# Fitting a nanobody to a response regulator

How does a binder cover exposed aromatic and aliphatic side chains when charged groups sit right beside them? Burying the greasy surface is favorable, but stripping water from a charge is costly unless it finds a partner. This site, formed by helices and loops of a two-component system response regulator from Hyellaceae, poses that problem to a nanobody. All structures and binding outcomes here are computed predictions, and none comes from an assay.

Target sequence: MKNLLIVEDSFIDLNNFIPLFLRKGFNVLITRSGAEALRIIENSPPDIILLDVILPDISGFNVCQRLKQKAATKNIPVVICSIRKSEIEQFWGLKIGANAYLTKPVGQENLVNTIDRLVA

Starting nanobody: DVQLVESGGGSVQAGGSLRLSCAASGKSLSRYIVGWFRQAPGKEREGVAAGPGFSGIAYYADSVKGRFTVSLDNAENTVYLQMNSLKPEDTALYYCAAVRVGDPFDFSPDDDEYWGQGTQVTVSS

Predicted complex (target, then binder):
Amino acid sequence: MKNLLIVEDSFIDLNNFIPLFLRKGFNVLITRSGAEALRIIENSPPDIILLDVILPDISGFNVCQRLKQKAATKNIPVVICSIRKSEIEQFWGLKIGANAYLTKPVGQENLVNTIDRLVA
Amino acid sequence: DVQLVESGGGSVQAGGSLRLSCAASGKSLSRYIVGWFRQAPGKEREGVAAGPGFSGIAYYADSVKGRFTVSLDNAENTVYLQMNSLKPEDTALYYCAAVRVGDPFDFSPDDDEYWGQGTQVTVSS
Repeated sequence: MKNLLIVEDSFIDLNNFIPLFLRKGFNVLITRSGAEALRIIENSPPDIILLDVILPDISGFNVCQRLKQKAATKNIPVVICSIRKSEIEQFWGLKIGANAYLTKPVGQENLVNTIDRLVA
Repeated sequence: DVQLVESGGGSVQAGGSLRLSCAASGKSLSRYIVGWFRQAPGKEREGVAAGPGFSGIAYYADSVKGRFTVSLDNAENTVYLQMNSLKPEDTALYYCAAVRVGDPFDFSPDDDEYWGQGTQVTVSS
């Protein structure tokens, strides 16, 4: 069983993501803030992270960058999934170390396939 | 609003150097992620370099790492792309682009994304 951490402030998106990944057999953990995400990850590293850029406290780009700069967490796959869709932001997200960048609205099959590929 | 104007393109022999400039008017680029992109004929536009953004670190496509360097001159509100050891495959129309990425508490979901019109770089073998 794989541990998926979802870092997402949107209740609508959480309501879509949580049942989807429970049905796929993930153990799903959620947090709605970047600072809490960093604390959770350092204490109990997940197998993969689904991360929104827009969070109430710090940018998901900052979360991803911090994780990828630390030896203990840099190898955890990070999938960014956000309404932030500019070519600059997609390039930036991948270059700071995100393993995939998906823009909302995202299809459920595309999201699941991306996560399955990276956690396998 | 921000207007971006690229300059510094031209023709150069392989192994040569060019410096592209992206001058911004309107707002300070210090609160923006600035990126350089290129598009060769018949190909999709690809990212070349970005930053230095709010982290102070610049990032590069693997194909240009070690040869290209970005810098920001806040006083001139201008971003530079220094291109060294140019190869024929670097031939493309080069664009600078900027998007505002602010403090999460000041963040607007309606993003300002700006693009220059591009400057041509041609590298002959």

Numbering is sequential along each chain, with no antibody scheme. At the start, the binder's framework and CDR loops surround the target helix bearing Ile88, Phe91 and Trp92, while CDR3 also reaches the neighboring loops. Binder Arg45, Asp62 and Asp111 form salt bridges with target Glu87, Lys95 and Arg84, respectively. Each trial mutates the running best, initially this design, and is compared with it.

## The helix face and the loop before it

Would you expect Ala50Tyr/Phe54Trp to loosen this binder's hold on the target? Yes, the predicted hold loosens greatly. In CDR2, Ala50 lies against target Phe91 and Trp92, and binder Phe54 also meets that tryptophan. The variant cannot be placed reliably, so its contacts are unknown. Larger rings may crowd this face, though neither mutation is tested alone.

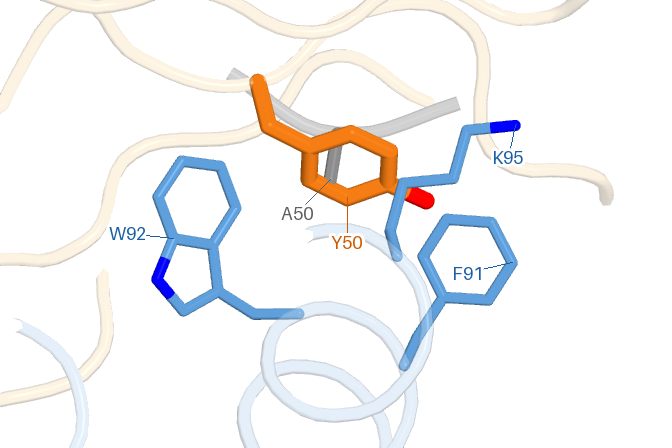
Ala50Tyr, with the old side chain in gray, the new one in orange, and target Phe91, Trp92 and Lys95 in blue. Throughout, dashed lines are the polar contacts of just the one model drawn; the discussion ignores those that don't recur across predictions.

Is the Val99Trp/Asp111Glu variant predicted to strengthen or weaken binding? It is predicted to weaken it. In CDR3, Val99 rests against target Ile88 and Glu89, while binder Asp111 pairs with target Arg84. No dependable model of the new complex emerges. An indole may be too bulky for the valine's space, or the longer acid may misalign the salt bridge.

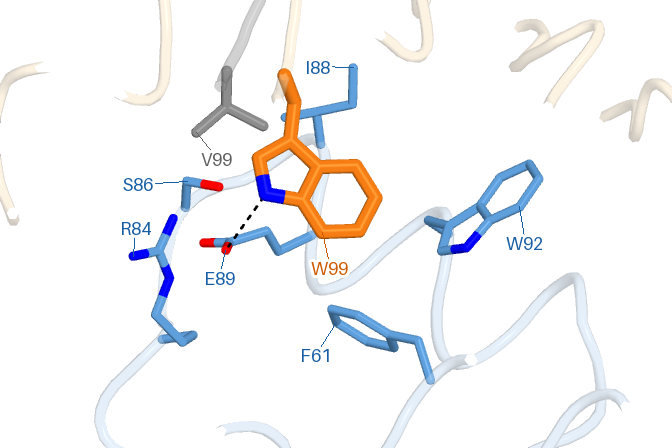
Val99Trp among target Phe61, Arg84, Ser86, Ile88, Glu89 and Trp92.

If the binder carried Gly51Val/Arg100Glu, would its binding get stronger? Yes, predicted binding strengthens, and this becomes the running best. Position 100 in CDR3 keeps its backbone hydrogen bond to target Arg84, and an acid plausibly suits that positive neighbor better than another arginine does. Val51 in CDR2 makes no lasting contact, but binder Pro52, Val99 and Phe107 newly meet target Trp92, Ser86 and Ile83, respectively. Either mutation could be responsible.

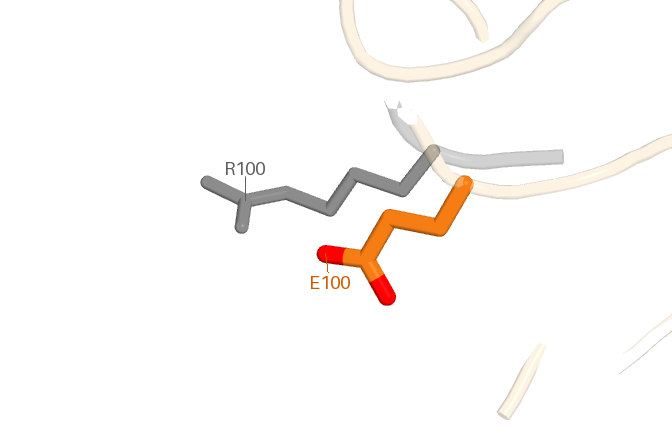
Arg100Glu, with no target residue near enough to draw.

Would you expect Ser108Ala to loosen the hold? No, the modelled hold is about the same, and the mutation is not kept. This CDR3 serine only grazes target Arg84, and alanine has no regular partner. Binder Phe107 loses touch with target Ile83, suggesting that neither this contact nor the hydroxyl contributes much.

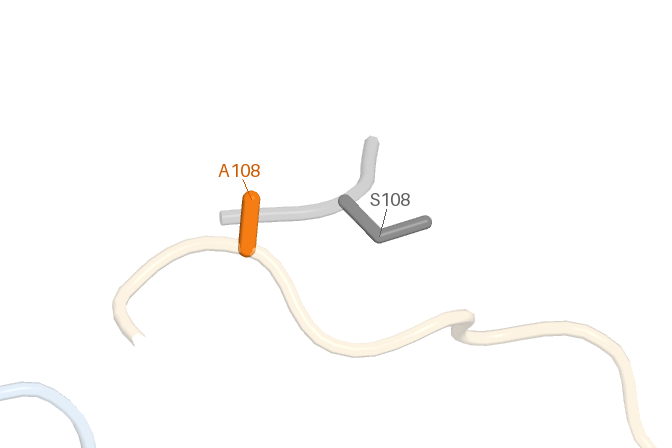
Ser108Ala, with the old binder overlaid on the new pose and no target residue near enough to draw.

Is Ile33Leu/Tyr59Arg/Phe105Tyr predicted to strengthen or weaken binding? It is predicted to strengthen it, and all three mutations carry forward. In CDR1, Leu33 retains target Ile88 and Trp92 and adds Glu89. In CDR2, Arg59 still lies along target Trp92, Lys95 and Ile96, but trades tyrosine's hydrogen bond to target Gln65 for one to the Lys95 backbone. In CDR3, Phe105 only brushed target Pro56, and tyrosine has no consistent contact in this model. The credit cannot be divided among them.

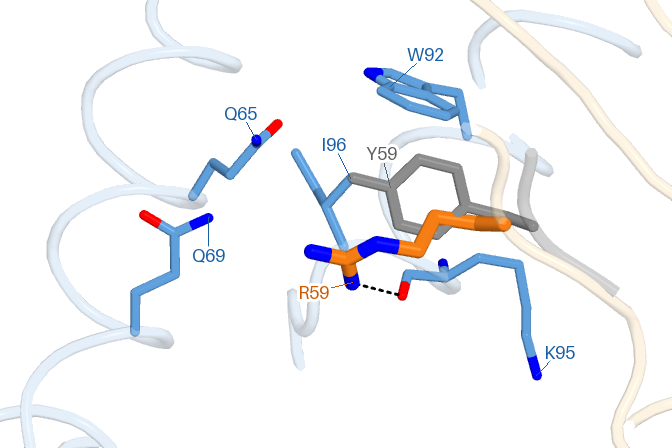
Tyr59Arg beside target Gln65, Gln69, Trp92, Lys95 and Ile96.

If the binder carried Ala97Phe, would its binding get stronger? No, it is expected to weaken instead. Both side chains touch target Ile88 from the base of CDR3, but with phenylalanine the binder shifts. Binder Leu33 loses target Ile88 and Glu89, and binder Arg59 loses target Ile96. The ring seems to act as a wedge, and new CDR3 contacts with target Ser59, Gln65 and Trp92 do not compensate.

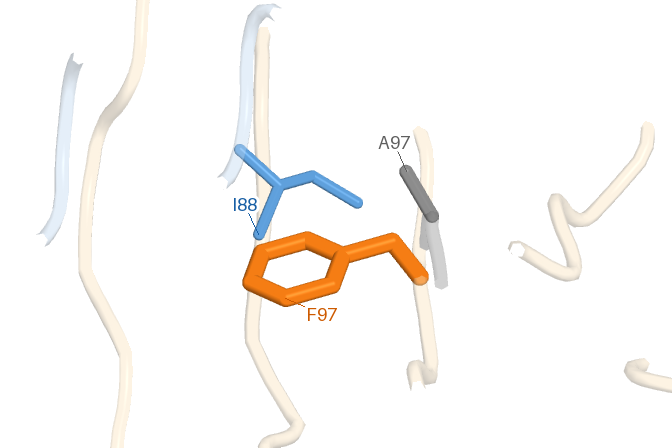
Ala97Phe beside target Ile88.

Would you expect Asp110Ser to loosen the hold? No, the computed hold is essentially unchanged, and the running best keeps its aspartate. Serine turns a glancing CDR3 contact with target Arg84 into a backbone hydrogen bond. Such a bond may simply replace one with water, leaving little net gain.

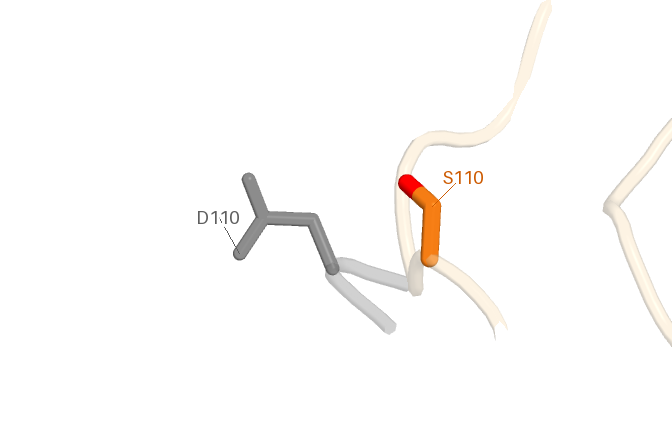
Asp110Ser, with no target residue near enough to draw.

## CDR2 against target Trp92 and Lys95

Is Ser28Thr/Val51Gly/Arg59Tyr predicted to strengthen or weaken binding? It is predicted to weaken it sharply. Position 28 in CDR1 stays off the target. Binder Tyr59 recovers the hydrogen bond to target Gln65 but gives up the one to the Lys95 backbone, and binder Pro52 loses target Trp92. Restoring glycine may slacken CDR2, although that effect cannot be separated from the loss of arginine.

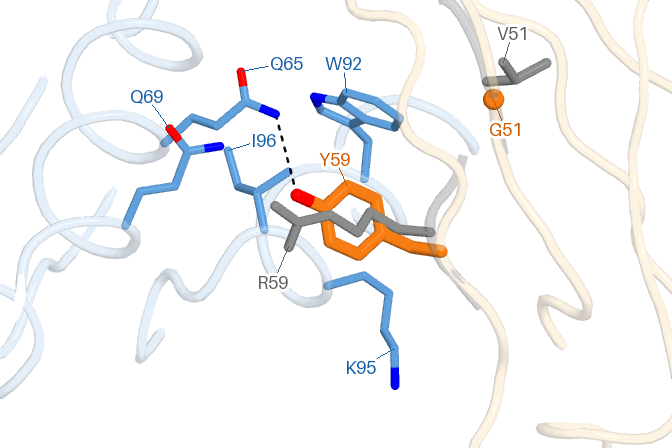
Arg59Tyr and Val51Gly with target Gln65, Gln69, Trp92, Lys95 and Ile96.

If the binder carried Arg59Trp alone, would its binding get stronger? No, predicted binding becomes much weaker. Tryptophan covers target Trp92, Lys95 and Ile96 and also reaches Gln65, while CDR3 gains contacts with target Val53, Ile58 and Ser59. The hydrogen bond to the target's Lys95 backbone disappears, however. Arginine's flexibility, charge or hydrogen bonding apparently matters more here than extra aromatic surface.

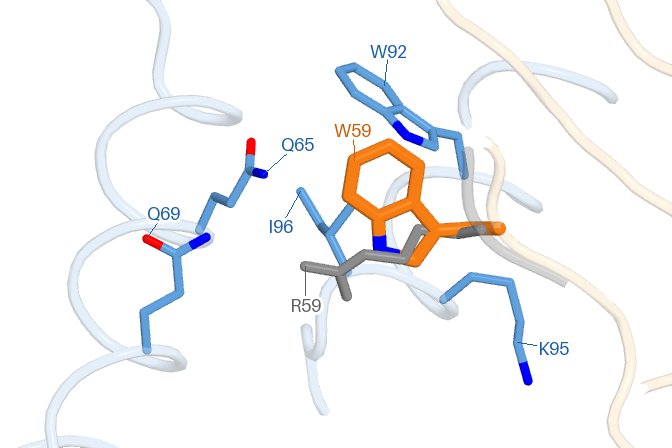
Arg59Trp with target Gln65, Gln69, Trp92, Lys95 and Ile96.

Would you expect Pro52Val to loosen the hold? No, it tightens the predicted hold and joins the running best. Valine touches target Trp92 as proline did, and binder Ile57 now meets that ring too. Over in CDR3, Asp103 gains hydrogen bonds to target Asn62 and the backbone of target Ser59. Releasing proline's backbone constraint may let the binder settle more closely while keeping a nonpolar side chain in place.

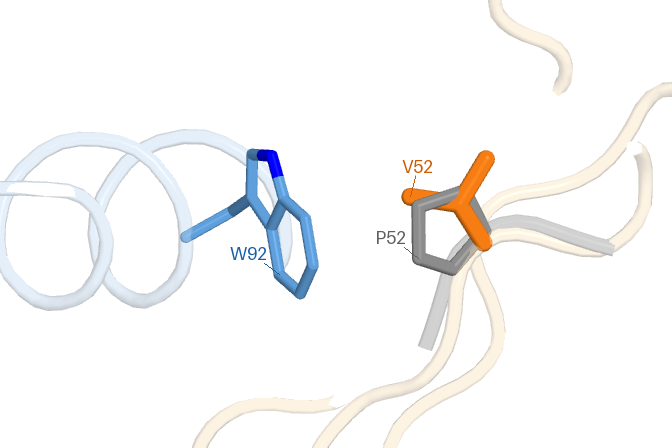
Pro52Val beside target Trp92.

## CDR3 and its neighbors across the site

Is Tyr105Val predicted to strengthen or weaken binding? It is predicted to weaken it greatly. In the current running best, Tyr105 nestles among target Val53, Ile54, Ser59, Phe61 and Arg84 and hydrogen bonds to Glu89. Valine maintains none of this, and binder Asp103 loses its hydrogen bonds as well. The tyrosine appears to anchor CDR3, with a reach and a hydroxyl that valine lacks.

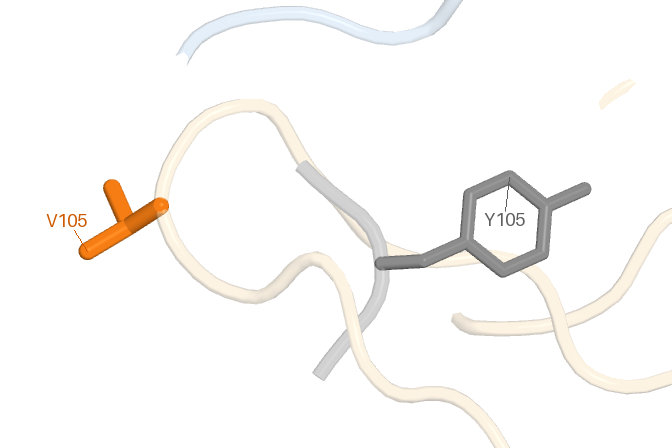
Tyr105Val, with the old binder overlaid on the new pose and no target residue near enough to draw.

If the binder carried Arg59Leu/Ala97Thr/Tyr105Ile, would its binding get stronger? No, it is computed to be far weaker, with no trustworthy bound arrangement. The mutations remove the arginine beside target Lys95, enlarge the alanine against target Ile88, and delete the phenol bonded to target Glu89. Earlier single mutations show all three positions to be sensitive, so any could contribute.

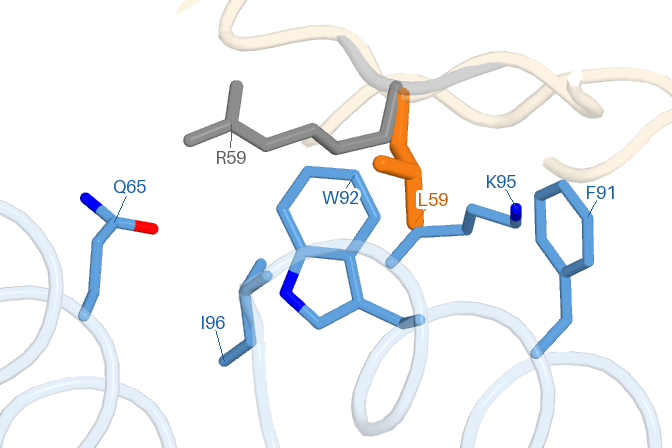
Arg59Leu, overlaid on the earlier design's pose, with target Gln65, Phe91, Trp92, Lys95 and Ile96.

Would you expect Ile57Asp/Arg59Tyr/Glu113Trp to loosen the hold? Yes, the predicted hold is much looser, and the binder's placement is uncertain. Besides replacing Arg59, the variant puts a charge where binder Ile57 met target Trp92. It also removes Glu113 of CDR3, which lay along target Ser86 to Ile88 and hydrogen bonded to the backbone of Glu87 and Ile88. Those bonds may outweigh its repulsion from the target's Glu87 side chain, but this trial cannot isolate that.

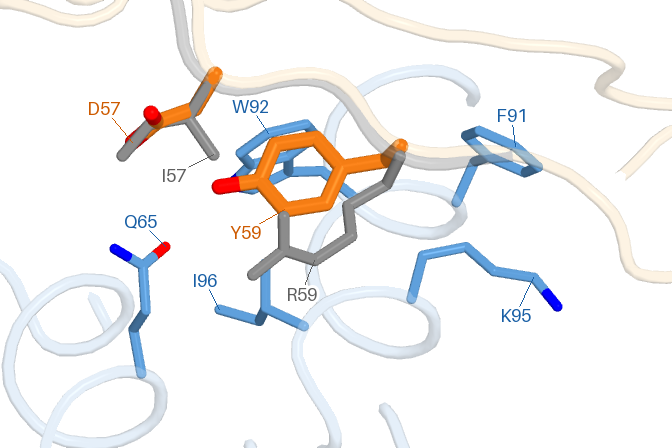
Arg59Tyr and Ile57Asp, overlaid on the earlier design's pose, with target Gln65, Phe91, Trp92, Lys95 and Ile96.

Is Leu33Met/Phe107Tyr/Glu113Met predicted to strengthen or weaken binding? It is predicted to weaken it severely. The binder moves, and Met33 meets target Phe91 and Lys95 in place of Ile88, Glu89 and Trp92. Binder Tyr107 reaches target Trp92, whereas phenylalanine had no settled partner. Binder Met113 touches target Ile88 without glutamate's hydrogen bonds, and binder Asp103 disengages. Several supports seem to give way together.

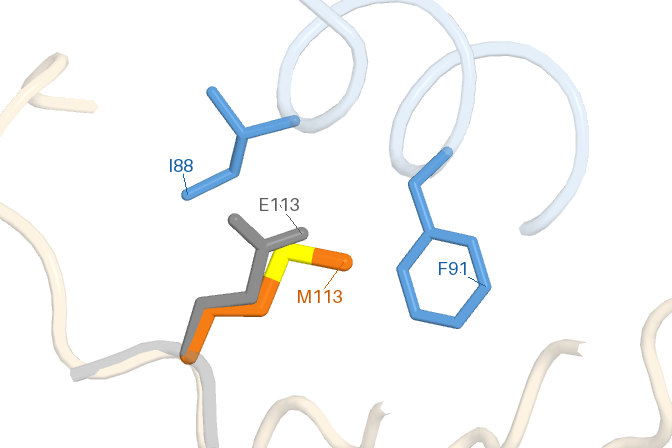
Glu113Met with target Ile88 and Phe91, the old binder overlaid on the new pose.

If the binder carried Leu33His, would its binding get stronger? No, modelled binding is far weaker. Histidine keeps target Trp92 but loses Ile88 and Glu89, and binder Asp103 again lets go. New contacts with target Gln65, Ile83 and Arg84 do not make up the difference. A flat, polar ring probably fits this spot less well than branched leucine or isoleucine.

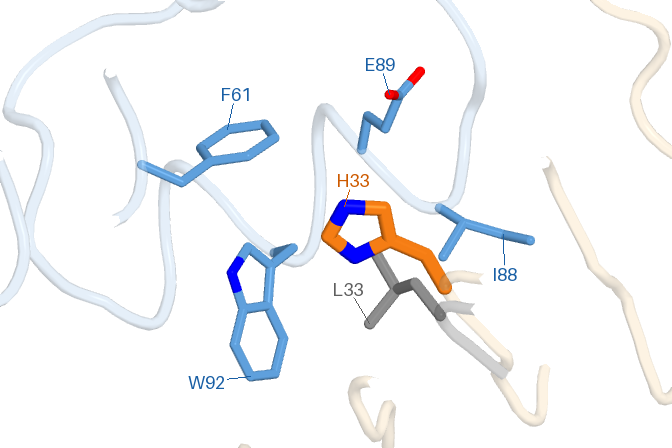
Leu33His among target Phe61, Ile88, Glu89 and Trp92.

Would you expect Ala58Asn/Val101Leu/Pro104Leu to loosen the hold? Yes, it is predicted to loosen a great deal. Binder position 58 skims target Trp92 either way, and binder position 101 loses only a faint touch with target Glu89. Binder Pro104, however, lay against target Pro56, Asp57 and Ile58, whereas leucine merely grazes target Ser59. Binder Asp103 also loses its bonds, though framework Phe37 gains target Phe91. Proline may shape this CDR3 turn, but it is not tested alone.

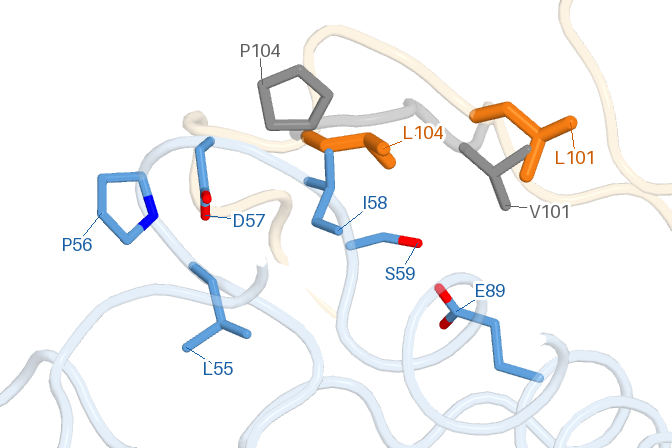
Pro104Leu and Val101Leu with target Leu55 through Ser59 and Glu89.

Is Asp103Lys/Pro104Tyr/Phe107Val predicted to strengthen or weaken binding? It is predicted to weaken it. Lysine loses aspartate's hydrogen bonds to target Ser59 and Asn62, and tyrosine only brushes those residues, giving up proline's fit against target Pro56 to Ile58. Binder position 107 stays disengaged, while binder Tyr105 loses target Ile54. The mutations at 103 and 104 are the likelier causes.

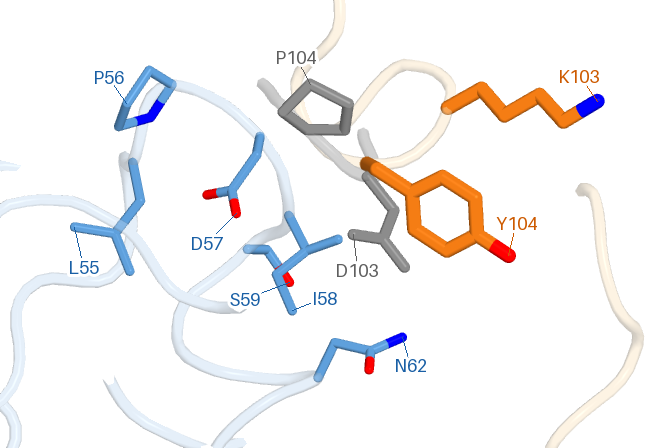
Pro104Tyr and Asp103Lys with target Leu55 through Ser59 and Asn62.

## The interface as a whole

The best design overall carries Ile33Leu/Gly51Val/Pro52Val/Tyr59Arg/Arg100Glu/Phe105Tyr. It is predicted to bind far more strongly than the starting design, and its interface is modelled with confidence.

Final sequence: DVQLVESGGGSVQAGGSLRLSCAASGKSLSRYLVGWFRQAPGKEREGVAAVVGFSGIARYADSVKGRFTVSLDNAENTVYLQMNSLKPEDTALYYCAAVEVGDPYDFSPDDDEYWGQGTQVTVSS

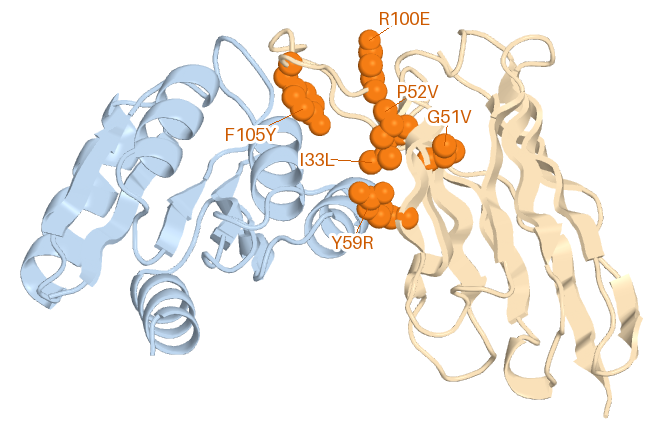
The final complex, with the target in pale blue, the binder in pale orange, and side chains that differ from the start as orange spheres.

Over the target's Ile88, Phe91 and Trp92, the predictions favor compact nonpolar side chains: binder Leu33, Val52, Ile57 and Val99, with small alanines at 50 and 97. At binder position 59 they favor arginine over an aromatic ring. Charged residues line the edge, where binder Arg45 and Asp62 pair with target Glu87 and Lys95, binder Glu113 bonds to the helix backbone, and binder Glu100 keeps a backbone hydrogen bond to target Arg84.

Along the target stretch from Val53 to Asn62, they favor a hydrogen bond acceptor at binder position 103, proline at 104 and tyrosine at 105, which also reaches target Glu89. The evidence is firmest for binder positions 33, 52, 59, 97 and 105, each mutated alone, while the rest comes from contacts and combined mutations. The predictions argue against crowding the helix with large rings, putting polar groups on its greasy face, or shrinking binder Tyr105, and they do not reward new contacts that displace these existing ones.